A tyrosine on a beta strand lies near the middle of this site, with a phenylalanine and an arginine close by and a helix rich in hydrophobic side chains across from it. The target is a CheR-type methyltransferase domain-containing protein from Eubacteriales, possibly a single domain of it, and the design is a helical minibinder of 73 residues. All structures and binding outcomes here are computed predictions, and none has been measured in an assay.

Target sequence: MDKRKKAGTKDVRIWSAAASTGEEPYTIAMILNDYFGMEPGWDTQLLATDISMEVLQKASDGIYLTEQIESIPDRWKRQYFRKINDEQFQVSKELRKQIVFKRFNLMDDIMFKGRFQVVFLRNVMIYFEDQTKLNLLKKIYDHMEDGGYLFIGTTESIDKIKSGFKYIQPSIYRKI

Starting design: MSFFKRKKIKEKDEKKLKKLLKKAKKIVKELEKKYGNEKDKELYEEERTEVYLEVALKEIKIRIELEEEEEEN

The two are predicted to dock like this:
Amino acid sequence: MDKRKKAGTKDVRIWSAAASTGEEPYTIAMILNDYFGMEPGWDTQLLATDISMEVLQKASDGIYLTEQIESIPDRWKRQYFRKINDEQFQVSKELRKQIVFKRFNLMDDIMFKGRFQVVFLRNVMIYFEDQTKLNLLKKIYDHMEDGGYLFIGTTESIDKIKSGFKYIQPSIYRKI
Amino acid sequence: MSFFKRKKIKEKDEKKLKKLLKKAKKIVKELEKKYGNEKDKELYEEERTEVYLEVALKEIKIRIELEEEEEEN
């Protein structure tokens, strides 16, 4: 049954806006799955976007070298990964289905339906001029739920006054 | 659902959120003590992010459960 069609569905909507080869989206998905697990009625929507179809294809395949997942806790490796040969693991089909991988240029208008409760915008703004960053942040602000969380990269910063986001911790902001 | 019920539910929601944020700040202070050099800084920042992602998920659950109570009436 498509849980997205029911009124009052328990929606969790998260956006990983610079997904690259998928490491961040899969980490988010594992945390989501641990927290919500098999609870009926929760629709955990994780949107993972990037401008490169090449990296998105790799991300959606979910195939990683053993050394790439070495730091992942053993429990998560057993639960969310399957060994496919001596050198490679693949993310489980269930977890891969939890993520929507989609090509999106952050400079375009945001046409995704609904608002996000959590946005990860990490390590992408370092290439943008100040006005471009502000324009992007305003678009994201308008597409976030009140009380939502914005996570940025540890070497990035945003203009708190002009963007409207409230500083919580380094790299962590809220729409209040 | 009556006006007084909705007001009581909002107050309960705010108390749970305050407790969550207090817990998160305490955990982050413990992480700061655990990680004190440049090599550990990246690990500290990743763990701090995970703490606040968990806070965000708990807030979502609290808010949706309150909406569910309203629909039952």
């Amino acid at each position: 049954m498509d849980k997205r069609k029911k009124a009052g569905t328990k929606d969790v909507r998260i956006w990983s806006a610079a997904a690259s080869t998928g490491e961040e989206p899969y980490t988010i998905a594992m945390i989501l799955n641990d927290y919500f697990g098999m609870e009926p009625g929760w629709d955990t929507q994780l949107l993972a976007t990037d401008i490169s179809m090449e990296v998105l294809q790799k991300a959606s395949d979910g195939i990683y070298l053993t050394e790439q997942i070495e730091s992942i806790p053993d429990r998560w490796k057993r639960q969310y990964f399957r060994k496919i040969n001596d050198e490679q693991f693949q993310v489980s089909k269930e977890l891969r289905k939890q993520i929507v991988f989609k090509r999106f240029n952050l400079m375009d208008d945001i046409m995704f339906k609904g608002r996000f409760q959590v946005v990860f915008l990490r390590n992408v703004m370092i290439y943008f001029e100040d006005q471009t960053k502000l324009n992007l942040l305003k678009k994201i602000y308008d597409h976030m739920e009140d009380g939502g969380y914005l996570f940025i990269g540890t070497t990035e910063s945003i203009d708190k006054i002009k963007s409207g986001f409230k500083y919580i911790q380094p790299s962590i902001y809220r729409k209040i | 659902m009556s006006f007084f019920k909705r007001k009581k539910i909002k107050e309960k929601d705010e108390k749970k959120l305050k407790k969550l944020l207090k817990k998160a700040k305490k955990i982050v202070k413990e992480l700061e003590k655990k990680y004190g050099n440049e090599k550990d800084k990246e690990l500290y920042e990743e763990e701090r992010t995970e703490v606040y992602l968990e806070v965000a998920l708990k807030e979502i659950k609290i808010r949706i459960e309150l909406e569910e109570e309203e629909e039952e009436n």

The tyrosine is the target's Tyr149, and the binder lays its second helix across it. Binder Ala56 rests against the ring, while binder Glu59 hydrogen bonds to it and pairs with target Arg174. Nearby, binder Thr49 and Tyr52 cover the strand surface around target Phe151. Binder Leu53 and Leu57 face the target's helix at Ile31, Leu32, Tyr35 and Phe36. Farther along, binder Lys61 and Ile64 meet target Trp42 amid charged loops. This starting design is the current lead until a mutant outranks it.

The combination V28M, V55I and A56P seems to hurt predicted binding badly. In the lead, binder Ala56 sits against target Tyr149, binder Val55 only grazes it, and Val28 on the binder's first helix has no lasting contact. The mutant cannot be placed reliably on the target. Proline is the natural suspect, since it removes a backbone hydrogen bond in the middle of the binding helix, but the three mutations are not separated.

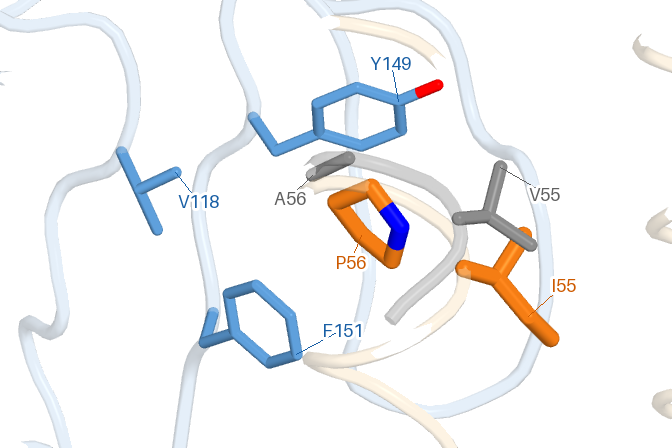
A56P and V55I near target Val118, Tyr149 and Phe151, with old side chains in gray, new ones in orange and target residues in blue. Here and below, any dashes link polar atoms that lie close in one sampled model; the discussion ignores those that don't recur across predictions.

Mutant L53Q, L57Y, E71N; predicted target binding is diminished. Binder Leu53 lies against target Ile31 and Phe120, and glutamine holds neither. Binder Leu57 touches target Leu32, Tyr35 and Phe36, of which tyrosine keeps only Leu32. Binder position 71 stays out of contact. The binder also shifts, and its Glu68 loses a salt bridge to target Lys10. Adding polarity and bulk probably spoils the fit to this hydrophobic patch, though the share of each mutation is unknown.

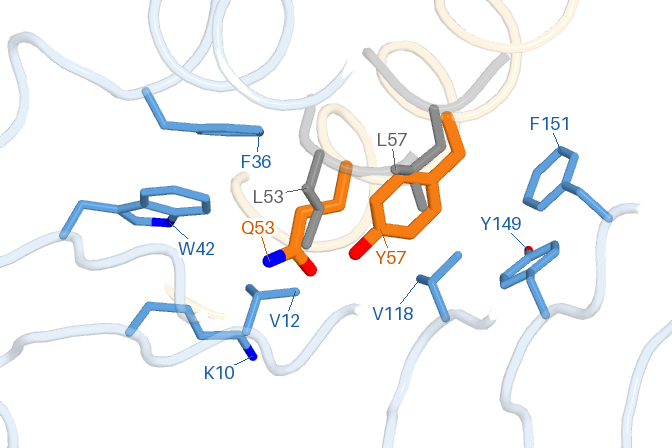
L57Y and L53Q, with the old binder laid onto the new pose, and target residues including Phe36, Trp42, Tyr149 and Phe151.

The Y52L, E59N, K61E variant looks like a far worse binder than the current lead in the prediction. Each mutation replaces a well-connected binder residue. Tyr52 covers target Phe151, Ile168, Gln169 and Ile172; Glu59 holds target Tyr149 and Arg174; and Lys61 lies along target Tyr35 and Trp42 while pairing with Glu39. No dependable pose emerges. The lost ring, the lost negative charge and a new acid beside target Glu39 could all contribute.

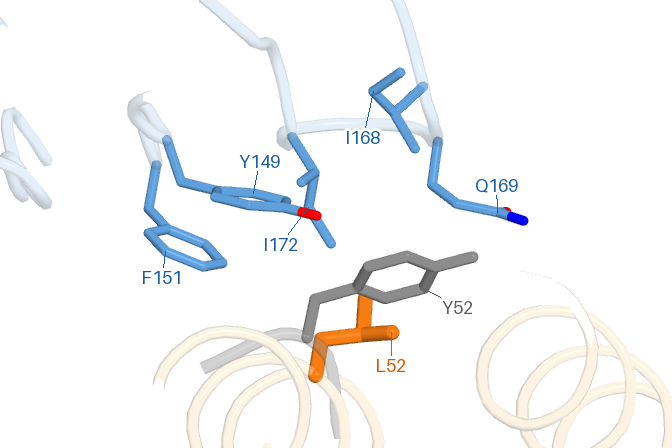
Y52L laid onto the earlier design's pose, beside target Tyr149, Phe151, Ile168, Gln169 and Ile172.

K25E seems not to matter for predicted binding. The position is on the binder's first helix, and neither lysine nor glutamate keeps up any contact with the target. That presumably explains why a full charge reversal passes with little effect. The lead keeps Lys25.

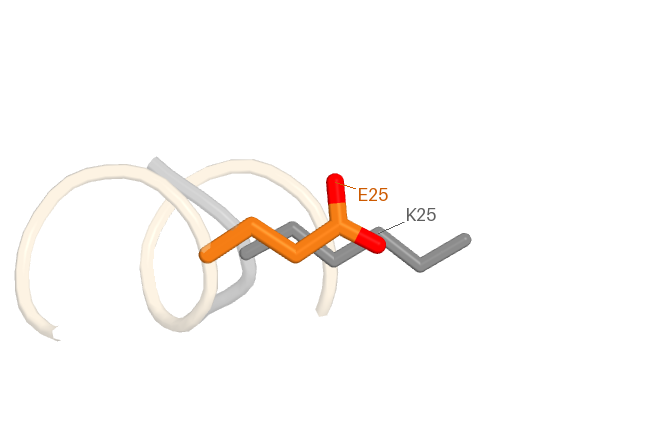
K25E, with no target residue near enough to be drawn.

Mutant A56S; predicted target binding is preserved. Serine rests on target Tyr149 as alanine does, and elsewhere binder Glu65 comes into contact with target Trp42. The spot over the tyrosine apparently accepts another small side chain, even one bearing a hydroxyl. With no clear gain, the mutation is not carried forward.

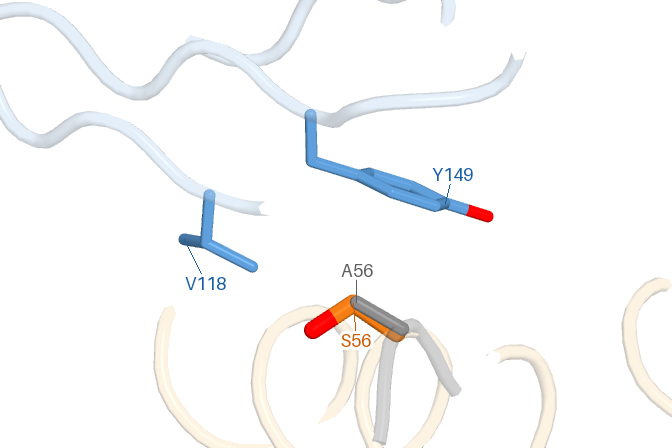
A56S beside target Val118 and Tyr149.

The L21E variant looks like neither a better nor a worse binder than the current lead, as modelled. Leu21, on the binder's first helix, just brushes target Tyr149, whereas glutamate forms a salt bridge with target Arg174. An exposed ion pair often earns little once the cost of shedding water is paid, and this arginine already has a partner in binder Glu59. Either could explain the flat result. Leu21 stays.

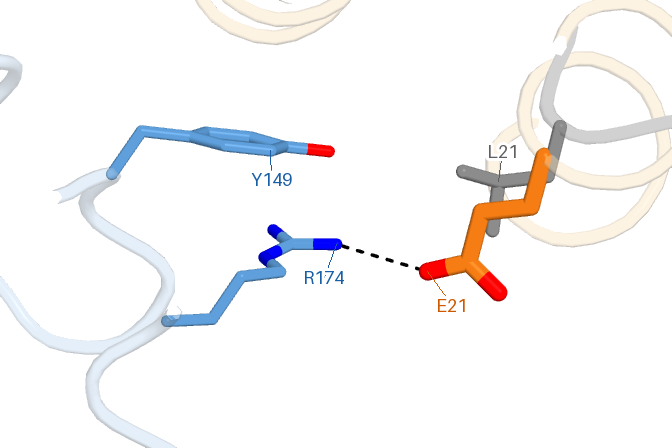
L21E beside target Tyr149 and Arg174.

Y52W seems to make little difference to predicted binding. Tryptophan keeps the binder tyrosine's contacts with target Phe151, Ile168, Gln169 and Ile172, extends to target Tyr149, and adds a hydrogen bond to Gln169. This surface appears to have room for a larger aromatic ring, but the added contacts bring no evident advantage. The lead is unchanged.

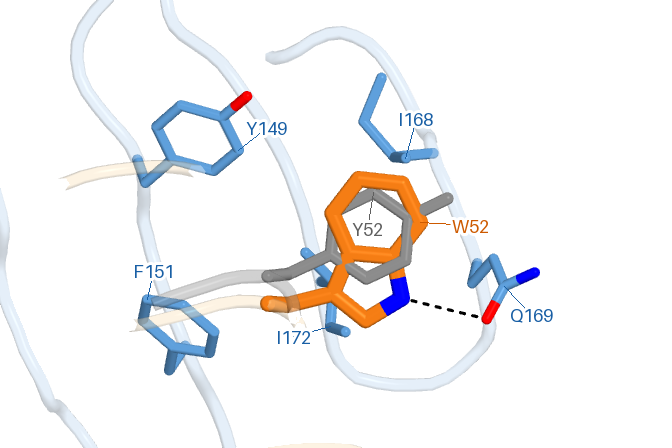
Y52W among target Tyr149, Phe151, Ile168, Gln169 and Ile172.

Mutant Y52I; computed target binding is diminished. Isoleucine still touches target Phe151 and Ile172 but falls short of Ile168 and Gln169. Binder Arg48 gains a hydrogen bond to target Gln169, and binder Glu65 gains contact with target Trp42, without making up the difference. Set beside the tryptophan result, this suggests that hydrophobicity alone is insufficient at binder position 52. A broad, flat ring probably covers the strands better than a short, branched chain.

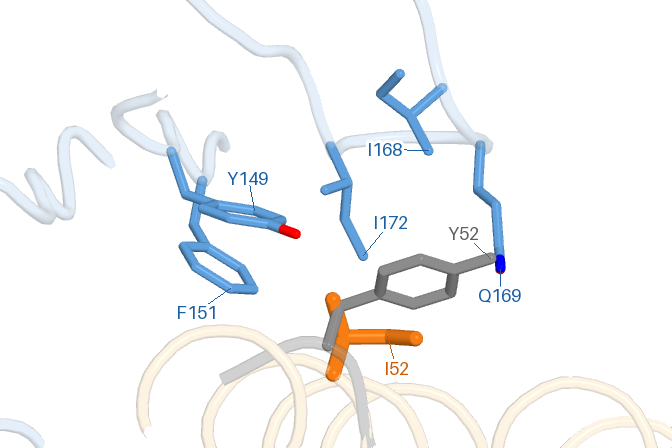
Y52I among target Tyr149, Phe151, Ile168, Gln169 and Ile172.

The R48K, Y52H, E71R variant is predicted to be a much worse binder than the current lead. Binder Arg48 lies against target Pro170 and hydrogen bonds to its backbone, while lysine hardly reaches it. Histidine at binder position 52 retains target Phe151, Gln169 and Ile172, with a hydrogen bond to Gln169, but gives up Ile168. Binder position 71 again has no partner. The pose moves, and the bridge from binder Glu68 to target Lys10 breaks. Losing the arginine's hold and installing a smaller, more polar ring are both plausible causes.

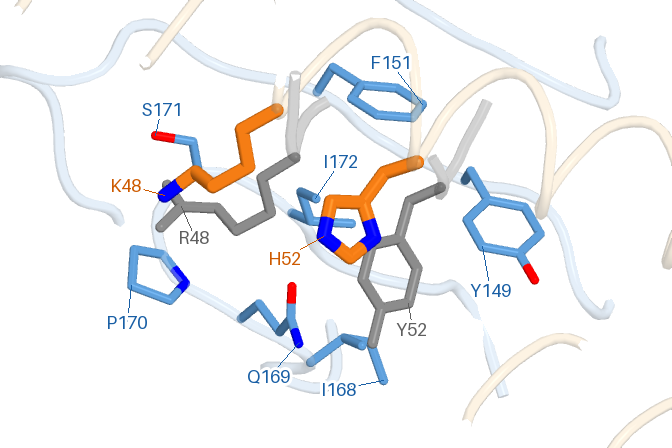
Y52H and R48K with target residues including Phe151, Ile168, Gln169, Pro170 and Ile172.

L57A seems to hurt predicted binding severely. Alanine still touches target Tyr35 and Phe36, but it no longer reaches target Leu32 as leucine does. Because the mutation stands alone, the large loss belongs to binder position 57. The likely reading is that leucine fills a hydrophobic recess beside the target's helix, and a methyl group leaves most of it empty. A small change in the list of neighbours can conceal a large change in packing.

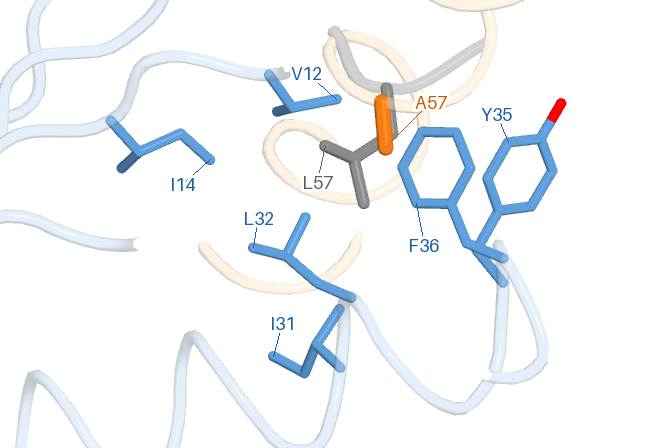
L57A with target Val12, Ile14, Ile31, Leu32, Tyr35 and Phe36.

Mutant L53W, L57Y, K58I; predicted target binding is sharply diminished. In the lead, the two binder leucines fit against the target's helix and Phe120, and binder Lys58 leans on target Tyr35. The mutant finds no convincing placement, so its contacts cannot be read. Two large rings may overfill the space the leucines occupy, although the loss of the lysine could also count.

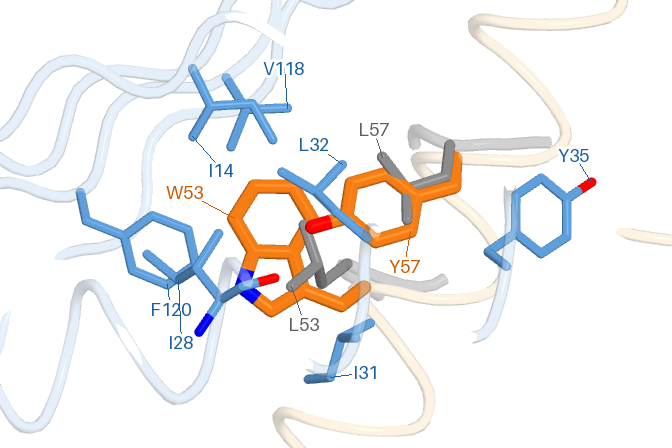
L53W and L57Y laid onto the earlier design's pose, with target residues including Ile31, Leu32, Tyr35 and Phe120.

The L53W, A56I, L57F variant looks, by computation, like a far worse binder than the current lead. All three mutations enlarge binder side chains in the core of the interface, where the originals meet target Ile31 and Phe120, Tyr149, and Leu32 with its aromatic neighbours. Again there is no trustworthy pose. Since the replacements are all hydrophobic, crowding is a likelier explanation than polarity, but it cannot be pinned on one position.

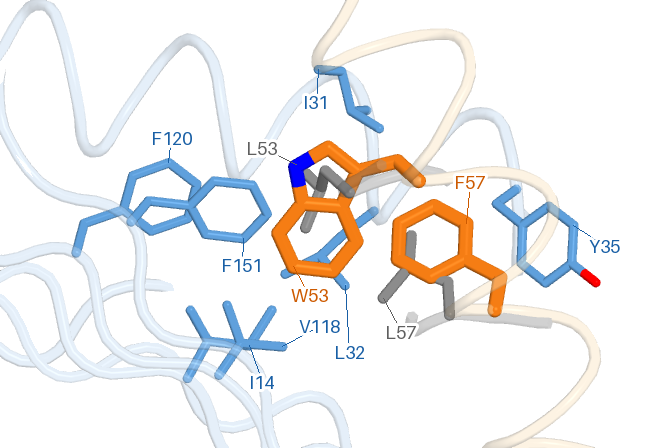
L53W and L57F laid onto the earlier design's pose, with target residues including Ile31, Leu32, Phe120 and Phe151.

Together, V28Y, V55W and I60E seem to do great harm to predicted binding. Binder Val28 and Val55 have little or no contact in the lead, whereas binder Ile60 nestles against target Val12 and Gln117. The mutant's position on the target is uncertain. Burying a carboxylate in place of isoleucine would be costly, and tryptophan might also crowd target Tyr149.

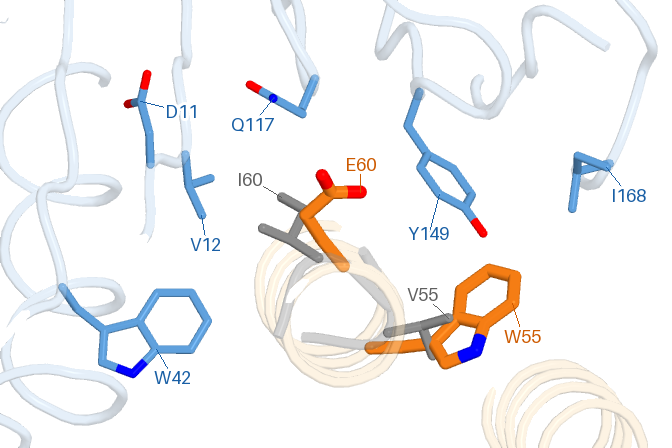
I60E and V55W with target Asp11, Val12, Trp42, Gln117, Tyr149 and Ile168.

Mutant K58L, I60E, K61E; modelled target binding is greatly diminished. Both binder lysines originally lie against target Tyr35, and Lys61 also meets target Trp42 and Glu39. Binder Ile60 supplies the contact with target Val12. No reliable complex is obtained. The mutations put adjacent acids near a hydrophobic surface and target Glu39, which looks unfavorable. I60E and K61E have each now appeared in two heavy losses, though always with other mutations.

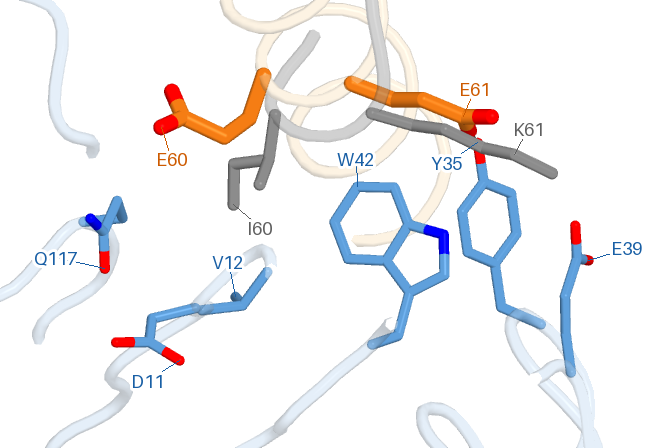
K61E and I60E with target Asp11, Val12, Tyr35, Glu39, Trp42 and Gln117.

The R48E, E59I, I64D variant is expected to bind far worse than the current lead. It removes the binder arginine that holds target Pro170, the glutamate that engages target Tyr149 and Arg174, and the isoleucine lying against target Lys10 and Trp42. The prediction settles on no clear pose. With interactions disturbed along the length of the helix, the damage may be cumulative.

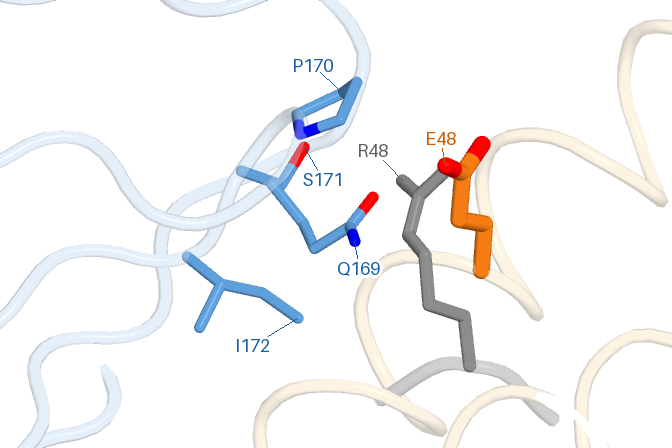
R48E laid onto the earlier design's pose, beside target Gln169, Pro170, Ser171 and Ile172.

The combination E46K, Y52F and I64K seems to help predicted binding. Binder position 46 goes from no stable contact to a light touch on target Ser71. Phenylalanine at binder position 52 keeps target Phe151, Gln169 and Ile172, so the tyrosine hydroxyl and the contact with target Ile168 appear dispensable. Lysine at binder position 64 leaves target Lys10, stays on Trp42 and adds a salt bridge to Asp11. Its long hydrocarbon stem and charged tip suit an aromatic ring with an acid nearby, but no single mutation can take the credit. All three are carried forward in the new lead.

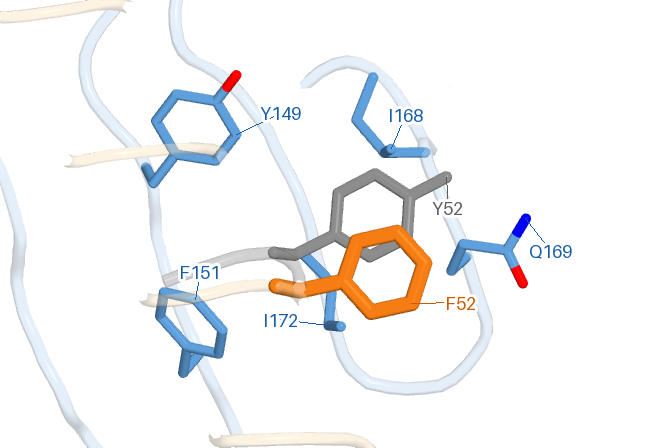
Y52F among target Tyr149, Phe151, Ile168, Gln169 and Ile172.

Mutant L53N; predicted target binding is drastically diminished. In the current lead, binder Leu53 is surrounded by target Ile28, Ile31 and Phe120, and with asparagine the binder has no well-defined placement. The two side chains are not very different in size, so the probable fault is a polar amide among nonpolar neighbours. This agrees with the lost contacts of glutamine at the same position, and here the effect is isolated. Leu53 stays.

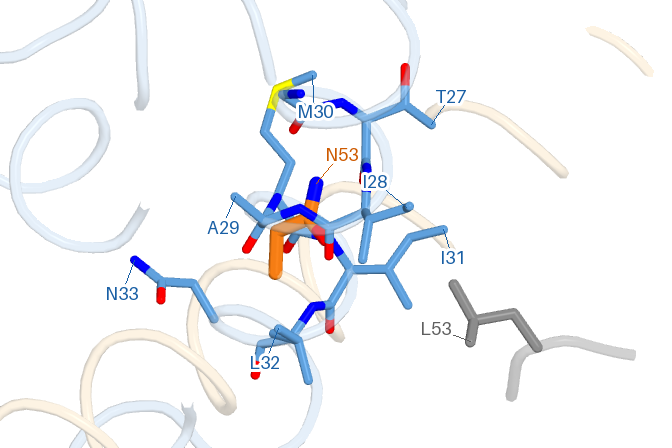
L53N laid onto the earlier design's pose, with target residues including Thr27, Ile28, Ile31 and Leu32.

The E70L variant looks like a better binder than the current lead in the prediction. The position lies near the end of the binder's second helix, and neither glutamate nor leucine makes a lasting contact with the target. Elsewhere, binder Lys64 gains a salt bridge to target Glu145, while binder Lys61 loses its bridge to target Glu39. These contacts do not readily explain the gain. An indirect effect on the helix or on the charge of its acidic tail is possible. The mutation is kept.

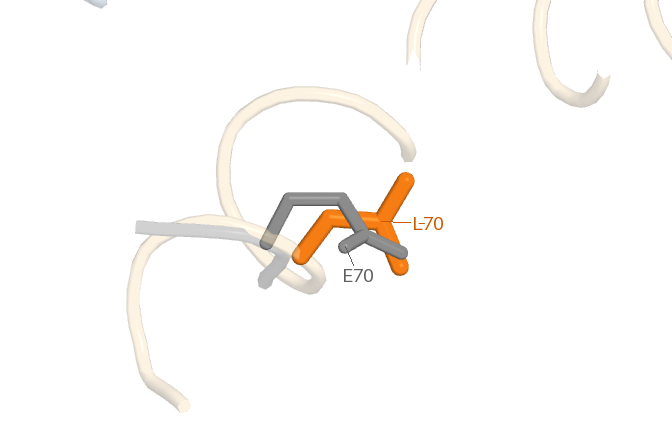
E70L, with no target residue near enough to be drawn.

The best design overall carries E46K, Y52F, I64K and E70L. It is predicted to bind far better than the starting design, and its interface is modelled with confidence.

Final design: MSFFKRKKIKEKDEKKLKKLLKKAKKIVKELEKKYGNEKDKELYEKERTEVFLEVALKEIKIRKELEEELEEN

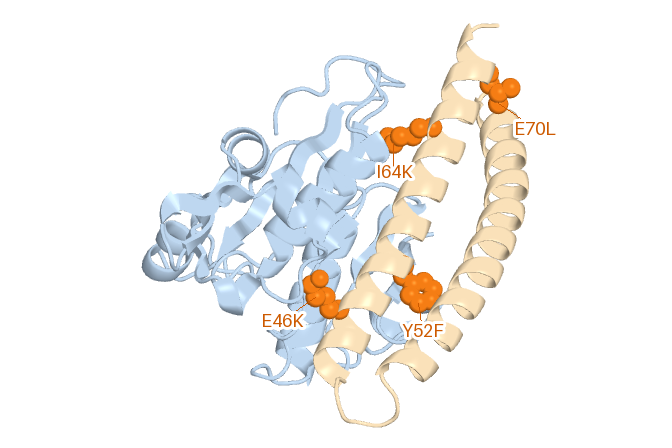
The whole final complex, with the target in pale blue, the binder in pale orange and the side chains that differ from the start as orange spheres.

For this target, the predictions favor an unbroken helix with a closely fitted hydrophobic face. Binder Leu53, against target Ile28, Ile31 and Phe120, and binder Leu57, against target Leu32, Tyr35 and Phe36, have the strongest support from single mutations. Binder position 52 does best with a large, mostly nonpolar ring over target Phe151 and Ile172: tyrosine and tryptophan perform alike, and phenylalanine serves in the best design. Binder position 56 accepts alanine or serine against target Tyr149.

Around that core, the evidence comes from combined mutations and is less certain. The favored binder keeps Arg48 at the backbone of target Pro170, Glu59 at target Tyr149 and Arg174, and a hydrophobic Ile60. Its Lys61 and Lys64 lie on target Trp42, with Lys64 reaching target Asp11 and Glu145. Leucine is also preferred to glutamate at binder position 70, away from the interface.

The predictions argue most directly against a polar amide at binder position 53, a shortened side chain at 57 and isoleucine at 52. More tentatively, they disfavor aromatic rings at binder positions 53 and 57, proline or added bulk at 56, and acids at 48, 60, 61 and 64.